Client: The target is the multiubiquitin domain-containing protein from Actinomycetes, possibly just one domain of it, and the binder is an antibody Fv. Here are the sequences.
Target: MTATRTEPLAGSERQKEKDFVIVVNGVQHDLESAILHYEELVAIAFPVPPAPDTRYTVTYRKAKDPNHEGSLAPGQWVEVKKKGTIINVKTTNRS
Starting design, VH then VL: VH: QVQLQETGGGLVQPGASMKLSCKASGFTIGDYNIYWVRQRPGQGLEWVAWITPGDGVTDYNDKVKGRATITRDTSSNTAYLQMSSLTSEDTAVYYCARYNLYLDYWGQGTTVTVSS VL: DIVLTQTPLTLPVSPGQRATISCRASQSLSRTIVTFLQWYQQKPGQPPKLLVYWNNNLASGVPARFSGSGSGTDFTLTIHPVEPEDFATYFCQQSLFGRITFGGGTKLEIK

A model of the two together, with the target as the first chain:
Amino acid sequence: MTATRTEPLAGSERQKEKDFVIVVNGVQHDLESAILHYEELVAIAFPVPPAPDTRYTVTYRKAKDPNHEGSLAPGQWVEVKKKGTIINVKTTNRS
Amino acid sequence: QVQLQETGGGLVQPGASMKLSCKASGFTIGDYNIYWVRQRPGQGLEWVAWITPGDGVTDYNDKVKGRATITRDTSSNTAYLQMSSLTSEDTAVYYCARYNLYLDYWGQGTTVTVSS
Amino acid sequence: DIVLTQTPLTLPVSPGQRATISCRASQSLSRTIVTFLQWYQQKPGQPPKLLVYWNNNLASGVPARFSGSGSGTDFTLTIHPVEPEDFATYFCQQSLFGRITFGGGTKLEIK
């Protein structure tokens, strides 16, 4: 289990900290990295996937400049700000 | 049911070009990342190219960059891999695969043999 | 490119025994929520078959005797007990940043 954002992990000179605060589907998440993959955002939003063949739409806004808003395809990633980046993840209809 | 089928393999001469096809059924090809992955005889697997859903952004393995092109045609529900300047190093079984969080469906493969 | 090094190249085992296959990555594949490491089984003349995704999640229809473990750069596929149908070649694969690479493979052989 990683340490909470208010108590750094003991035992090393360099502690990993959750320096980045994002909102995913209205819920706050504290993260250690500025780089978030499509797959990570899907897993954050839907930790129990609805069905094996489910497609997801991932959009973001207030991300790090210059590409502060947009959408992600599978295999892509977004760089977020220390705080204020907003992510929406929803399931999409099969075509 | 989801299926992918590769065609277009065969014997080719060194320096020639090839164009492989990946026909999808059971899903719309433009809605998923499509990967081309190859396997040399008796060897491991090597990524060749991919194309993203929607806007069709592409990327290539450095070994084929500059001589490979991945495209798709949504009207025929088919992806393509075109390669030029073929050498014996390109002899392989070529697979197409669908990506949805991971590679979930693979075709049966098509064999390309570049004579030395 | 992220290099994946599999050991051993060939693993002789008897049915009923435990098989352990290692995969080492040239950089960490572990992110906050997802570890970008998959395992595939491949039999001659067939495409690869997904066994494990994101390090430790079994793909649909894969028997519980398969398991993945590890973190960071060091990963293990375990088969216990080995069944006769499990003699095949196994590949690890990474998907960090979309430029996928595969390990060189481990051939599981009957001892």
How does this design sit on the target?

Consultant: Everything here is computed, not measured: both the structures and the effect of each substitution come from a structure prediction model's own scoring of the interface. Residues are numbered straight along each chain. I mark the binder's as VH or VL; the rest belong to the target.

In the model, both chains share one patch. VH covers a loop-and-strand edge: Asp31 and Tyr32 in CDR-H1 lie against Arg55, Asn33 hydrogen-bonds to the backbone of Pro74, and Thr52 and Pro53 in CDR-H2 rest on Ala73 and Pro74. In CDR-H3, Arg98 forms a salt bridge with Asp53, Tyr99 hydrogen-bonds to Glu39, and Leu101 covers Tyr38, Glu39 and Val42. VL covers the helix and the neighbouring strand. Its CDR-L1 brings Arg31 to Glu40, Ile33 to Ala43 and Ile44, and Phe36 to His37, Glu39 and Glu40. Trp54 in CDR-L2 sits on Glu39 and Ala43, while Leu96 and Phe97 in CDR-L3 reach His37, with Phe97 also touching Trp77.

Client: I only have budget for variants that improve binding. Does the pair Asn100Gly in VH CDR-H3 and Leu29Val in VL CDR-L1 qualify?

Consultant: It qualifies; predicted binding goes up. VH Asn100 had a side-chain hydrogen bond to the backbone of Thr54, and Gly100 gives that up, keeping only slight contact with Tyr38 and Pro74. VL residue 29 has no steady target contact before or after. Nearby, VL Arg31 gains contact with His37 and VL Ile33 with Glu40. Possibly the smaller residue at VH 100 lets the chains settle closer, but the two changes came together and neither can be credited alone.

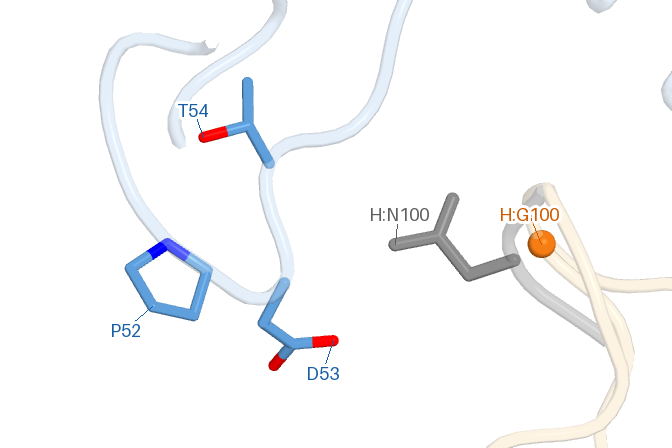
VH Asn100Gly beside target residues Pro52, Asp53 and Thr54, with the old side chain in gray, the new one in orange and the target in blue. Only one of the repeated predictions is pictured each time, with dashes for its possible hydrogen bonds; only those that persist from model to model count as bonds in the text.

Client: So both substitutions are now in the working design. Does VH Asp31Gln improve binding, or is it a liability?

Consultant: Neither; it's predicted to be neutral, and the working design stays as it is. VH Asp31, in CDR-H1, both touches Arg55 and forms a salt bridge with it. Gln31 still lies against Arg55 but has no charge to pair with it. Since the prediction holds level, that salt bridge probably adds little on its own, perhaps because the remaining contact is enough.

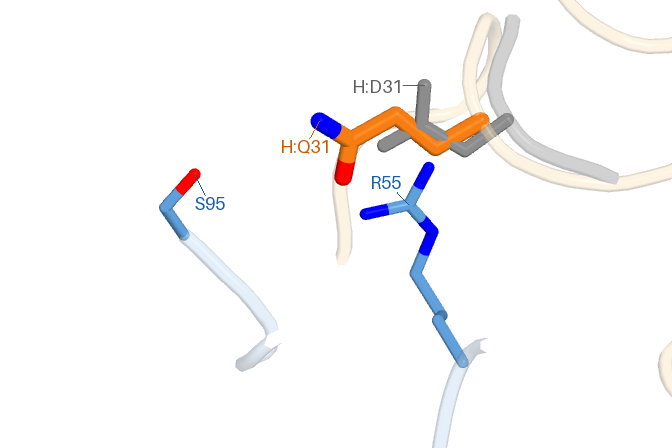
VH Asp31Gln beside target residues Arg55 and Ser95.

Client: Assuming the VL Gly98Thr variant were built, would it beat the working design at binding the target?

Consultant: Probably not; the prediction has them even, so Gly98 stays. This CDR-L3 glycine makes only passing contact with Gly75, whereas Thr98 rests firmly on it. Elsewhere, VH Asn33 loses its packing against Pro74, and VL Phe97 loses its contacts with His37 and Trp77. The likely reading is that the bulkier side chain gains one contact at the expense of its neighbours'.

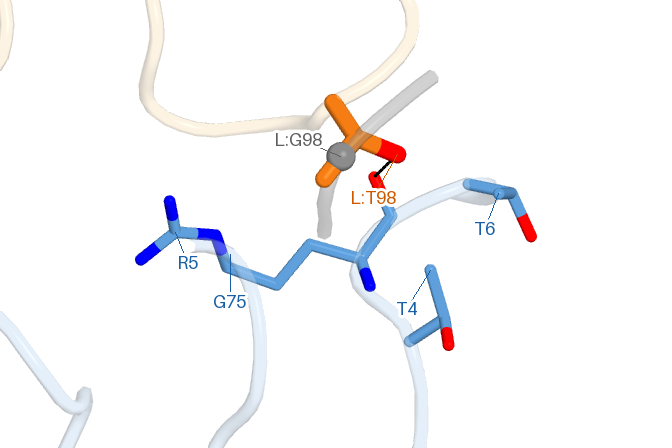
VL Gly98Thr beside target residues Thr4, Arg5, Thr6 and Gly75.

Client: Back to the CDR-H3 position that became glycine. Is VH Gly100Ile likely to be harmful to binding?

Consultant: No, likely neutral by the prediction, and Gly100 is kept. Ile100 makes only glancing contact with Tyr38, Pro52 and Pro74, hardly more than glycine does. VH Asp31 picks up a backbone hydrogen bond to Arg55, with no visible benefit. A large greasy side chain that finds no real partner would be expected to add little, which fits.

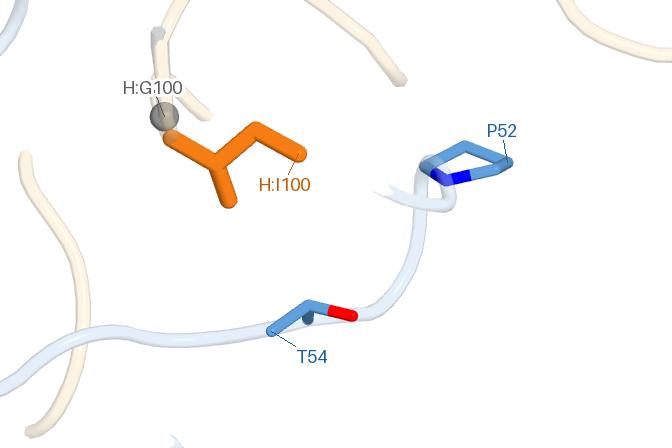
VH Gly100Ile beside target residues Pro52 and Thr54.

Client: My budget still covers improvements only. Does the pair Leu101Met in VH CDR-H3 and Arg31Lys in VL CDR-L1 qualify?

Consultant: It doesn't; predicted binding is flat, and the pair is not adopted. Both are conservative swaps. VH Met101 covers the same Tyr38, Glu39 and Val42 as the leucine did. VL Lys31 keeps the salt bridge with Glu40 and the hydrogen bond to the backbone of Ile35, adds one to Ser33, and loses its packing on Ile35. Further off, VH Asp31 loses its contacts with Arg55. With size and charge so nearly preserved, an even result is unsurprising, though the pair could hide small opposing effects.

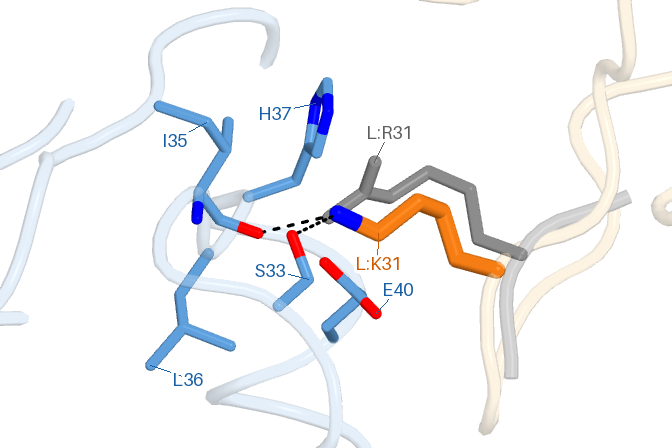
VL Arg31Lys beside target residues Ser33, Ile35, Leu36, His37 and Glu40.

Client: Now the same VL position with almost nothing on it. Does VL Arg31Gly improve binding, or is it a liability?

Consultant: It improves binding, according to the prediction, and it joins the working design. On paper the loss is heavy: VL Arg31 had a salt bridge with Glu40, a hydrogen bond to the backbone of Ile35, and packing on Ile35, His37 and Glu40. Gly31 just grazes Glu40. Its neighbour VL Thr32 takes over, packing on Ser33, hydrogen-bonding to the backbone of Ile35 and using its own backbone to hydrogen-bond to Glu40. A plausible reason is that removing the long arginine makes room for Thr32 to come in.

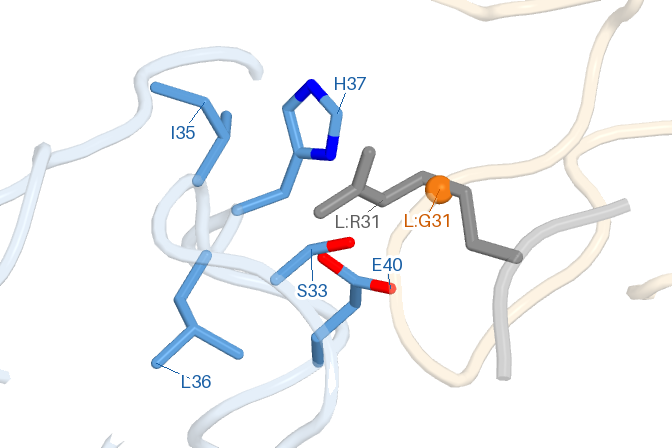
VL Arg31Gly beside target residues Ser33, Ile35, Leu36, His37 and Glu40.

Client: Assuming a variant with VH Asp31Glu and VL Phe36Ala were built, would it beat the working design?

Consultant: Probably not; it is predicted to fall far short, so neither change is kept. VH Glu31 still touches Arg55 and gains a backbone hydrogen bond to it, but the salt bridge is gone. VL Phe36 in CDR-L1 lay across His37, Glu39 and Glu40; Ala36 has no steady contact at all, and VL Phe97 also loses Trp77. The pair can't be cleanly separated. Still, losing the Asp31 salt bridge was neutral in the glutamine variant, so the missing aromatic ring is the likelier main cause.

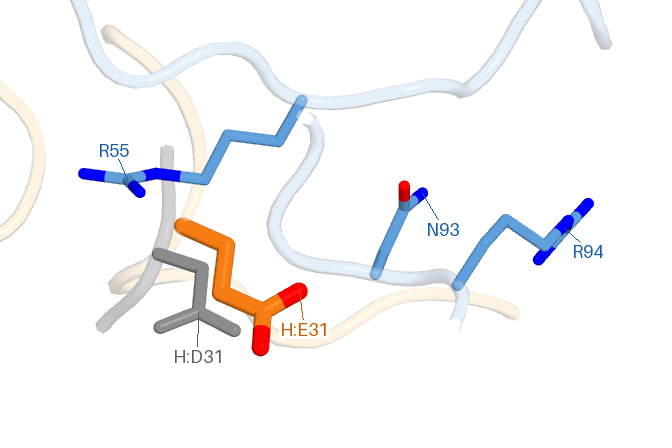
VH Asp31Glu beside target residues Arg55, Asn93 and Arg94.

Client: Is the pair Pro53Ala in VH CDR-H2 and Ile33Val in VL CDR-L1 likely to be harmful to binding?

Consultant: No, likely beneficial: predicted binding improves, and both changes are carried forward. VH Pro53 rested on Ala73 and Pro74, and the smaller Ala53 only brushes them. VL Val33 keeps everything the isoleucine had: the backbone hydrogen bond to Glu40 and the packing on Glu40 and Ile44. The contacts don't explain the gain. Both side chains shrink slightly, so an easier fit is conceivable, but nothing shows which one matters.

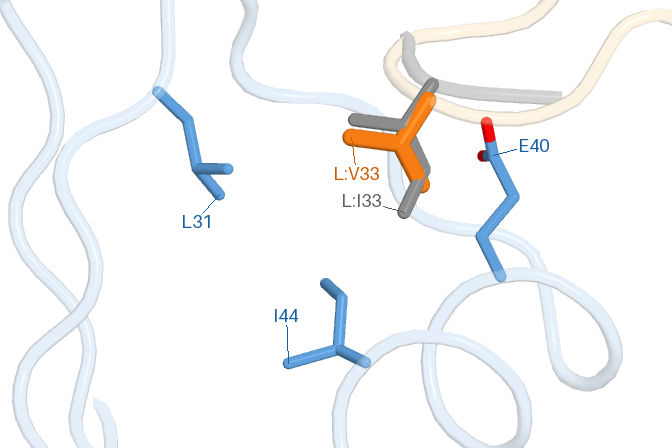
VL Ile33Val beside target residues Leu31, Glu40 and Ile44.

Client: Does VL Phe97Gly, in CDR-L3, qualify as an improvement worth paying for?

Consultant: It doesn't; predicted binding is flat, and Phe97 remains. The phenylalanine packs on His37 and Trp77, and Gly97 has no steady contact with the target. Losing a whole aromatic ring without a penalty suggests that this contact, at the edge of the patch, contributes little in the model.

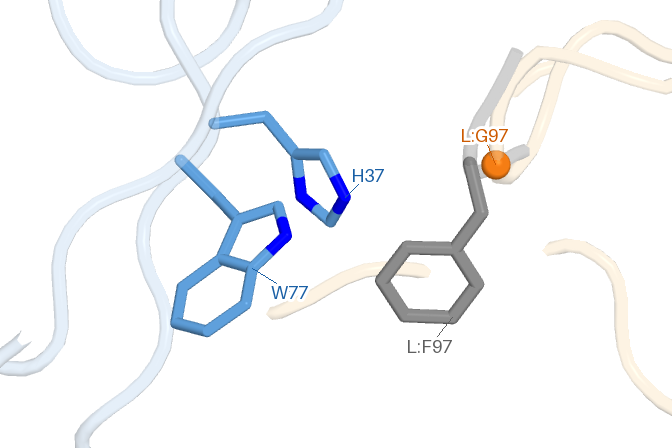
VL Phe97Gly beside target residues His37 and Trp77.

Client: And if VL Phe97Gly is joined by VL Asn55Ala in CDR-L2, does the pair improve binding, or is it a liability?

Consultant: Neither; it's predicted to be neutral, and the working design is unchanged. VL residue 55 has no steady target contact as asparagine or as alanine, so it has little to offer or lose. Residue 97 again loses His37 and Trp77, with the same level result as when it was changed alone.

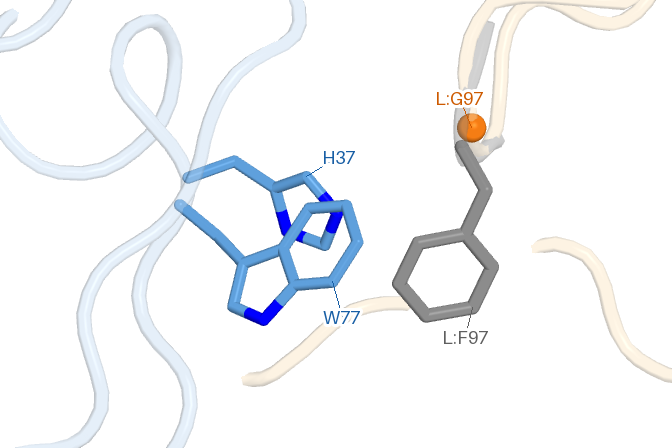
VL Phe97Gly, from the variant that also has VL Asn55Ala, beside target residues His37 and Trp77.

Client: Assuming the VH Gly30Thr variant were built, would it beat the working design?

Consultant: Probably not; they're predicted to be even, and Gly30 stays. This residue is in CDR-H1 next to Asp31, yet neither the glycine nor the threonine has a steady contact with the target. A side chain that doesn't reach the partner would be expected to change little.

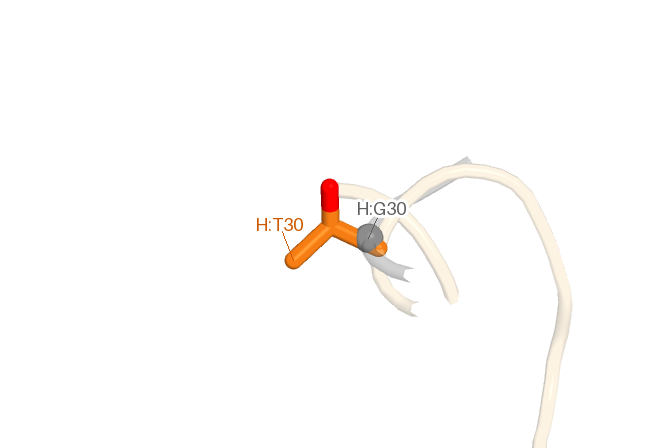
VH Gly30Thr, with no target residue close enough to be drawn.

Client: Is the pair Tyr99Val in VH CDR-H3 and Trp54Met in VL CDR-L2 likely to be harmful to binding?

Consultant: Yes, likely harmful; predicted binding gets worse, and the pair is dropped. VH Tyr99 hydrogen-bonds to Glu39 and packs on Glu39 and Pro74, while Val99 has no steady contact. VL Trp54 covers Glu39 and Ala43, and Met54 keeps only Glu39. Both changes strip an aromatic ring from around Glu39, and valine can't replace tyrosine's hydrogen bond. That probably accounts for the drop, but how it divides between them is unknown.

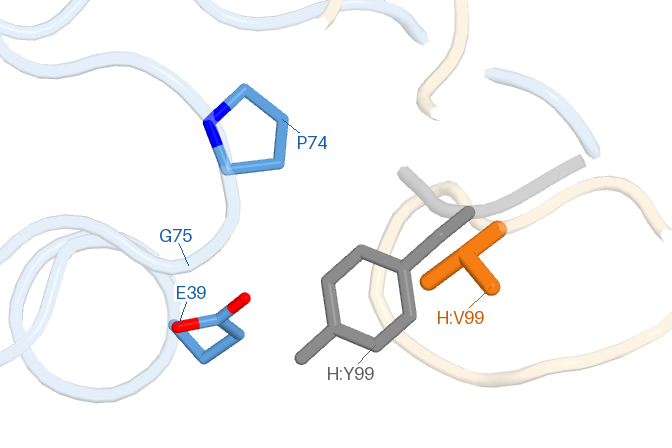
VH Tyr99Val beside target residues Glu39, Pro74 and Gly75.

Client: Does the pair Val34Lys in VL CDR-L1 and Leu96Ser in VL CDR-L3 qualify for an improvements-only budget?

Consultant: It doesn't; predicted binding goes down, and both original residues stay. VL Lys34 looks reasonable beside the acidic Glu39 and Glu40: it keeps the backbone hydrogen bond to Glu40 and the packing there, and adds Ala43. No salt bridge appears, however. VL Leu96 packed on His37, and the small, polar Ser96 has no steady contact. The lost greasy contact is one likely contributor, though lysine's share can't be ruled out.

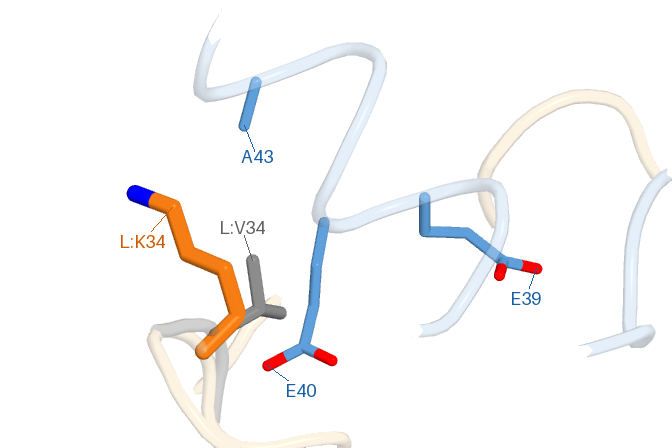
VL Val34Lys beside target residues Glu39, Glu40 and Ala43.

Client: Does combining VH Asn33Leu, in CDR-H1, with VL Phe36Trp, in CDR-L1, improve binding, or is it a liability?

Consultant: It's a liability, by the prediction: binding gets worse and the working design stands. VH Leu33 still packs on Pro74 but cannot make asparagine's hydrogen bond to that residue's backbone. VL Trp36 touches the same His37, Glu39 and Glu40 as phenylalanine. Around them, VH Tyr32 loses Arg55, VH Tyr99 loses Pro74, and VL Thr32 loses its hydrogen bond to the backbone of Ile35. The lost polar contact and the bulkier ring may both contribute; the pair leaves that open.

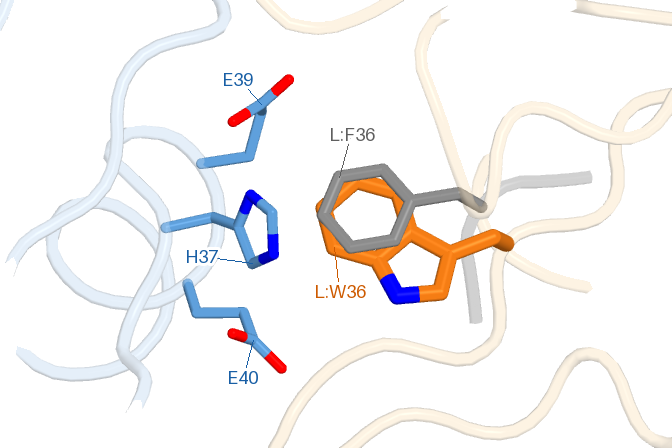
VL Phe36Trp beside target residues His37, Glu39 and Glu40.

Client: Assuming the VH Ile29Val variant were built, would it beat the working design?

Consultant: Probably not; the prediction puts them level, and Ile29 is retained. This CDR-H1 residue has no steady target contact in either form, and the swap trims only a little greasy bulk, so a flat result makes sense.

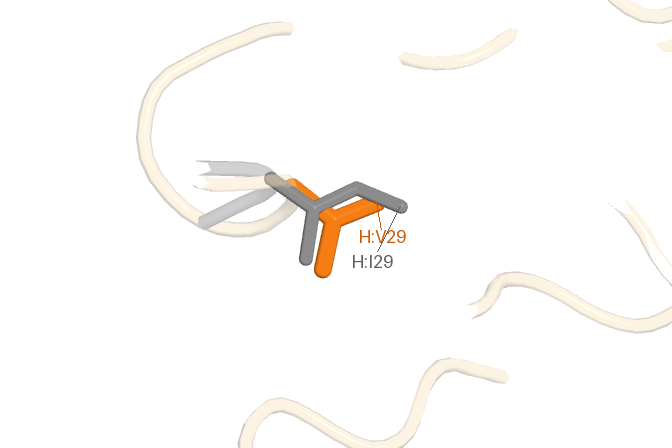
VH Ile29Val, with no target residue close enough to be drawn.

Client: Where does that leave the working design?

Consultant: The best design overall carries VH Pro53Ala and Asn100Gly with VL Leu29Val, Arg31Gly and Ile33Val. Its predicted binding is far better than the starting design's, and the model is confident of the interface. Whether it really binds is unknown.
Final design, VH then VL: VH: QVQLQETGGGLVQPGASMKLSCKASGFTIGDYNIYWVRQRPGQGLEWVAWITAGDGVTDYNDKVKGRATITRDTSSNTAYLQMSSLTSEDTAVYYCARYGLYLDYWGQGTTVTVSS VL: DIVLTQTPLTLPVSPGQRATISCRASQSVSGTVVTFLQWYQQKPGQPPKLLVYWNNNLASGVPARFSGSGSGTDFTLTIHPVEPEDFATYFCQQSLFGRITFGGGTKLEIK

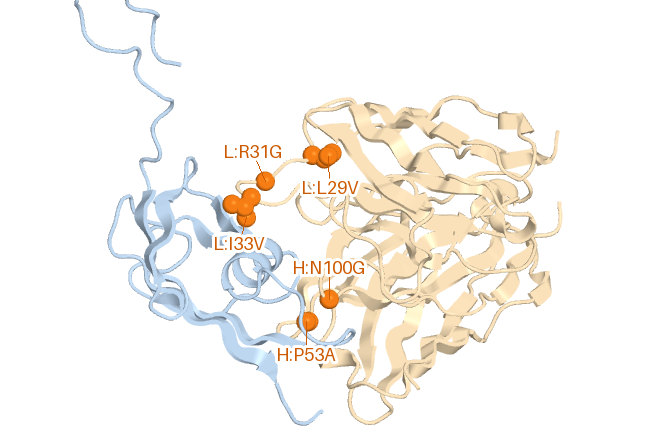
The whole final complex, with the target in pale blue, the binder in pale orange and the side chains that differ from the start as orange spheres.

Client: So what does this target want from a binder?

Consultant: The predictions favor aromatic and greasy side chains around the target's His37, Glu39 and Glu40. VL Phe36 looks central: the variant with alanine there fell furthest, and one with tryptophan also lost ground, though each carried a second change. VH Tyr99 and VL Trp54 appear worth keeping around Glu39, as does VL Leu96 on His37, with the same caution about pairs. VH 101 seems to accept leucine or methionine over Tyr38 and Val42.

At VH 33, a polar side chain that can hydrogen-bond to the backbone of Pro74 looks safer than a greasy one. VH Arg98 pairs with Asp53, but it was never varied, so its value is untested.

VL 31 favors small over charged: glycine gained where lysine, tested alongside another change, only held level. That leaves VL Thr32 to make the contacts. Smaller residues at VH 53, VH 100 and VL 33 came with gains, but always in pairs.

Some contacts count for less than they appear to. The VH Asp31 salt bridge and the VL Phe97 ring could each be lost without a predicted cost, and VH 29 and 30 barely matter. What to avoid is stripping the aromatic residues around Glu39, putting a polar stub in place of VL Leu96, or adding bulk that displaces neighbouring contacts. A new contact, or a lost one, is not a verdict by itself.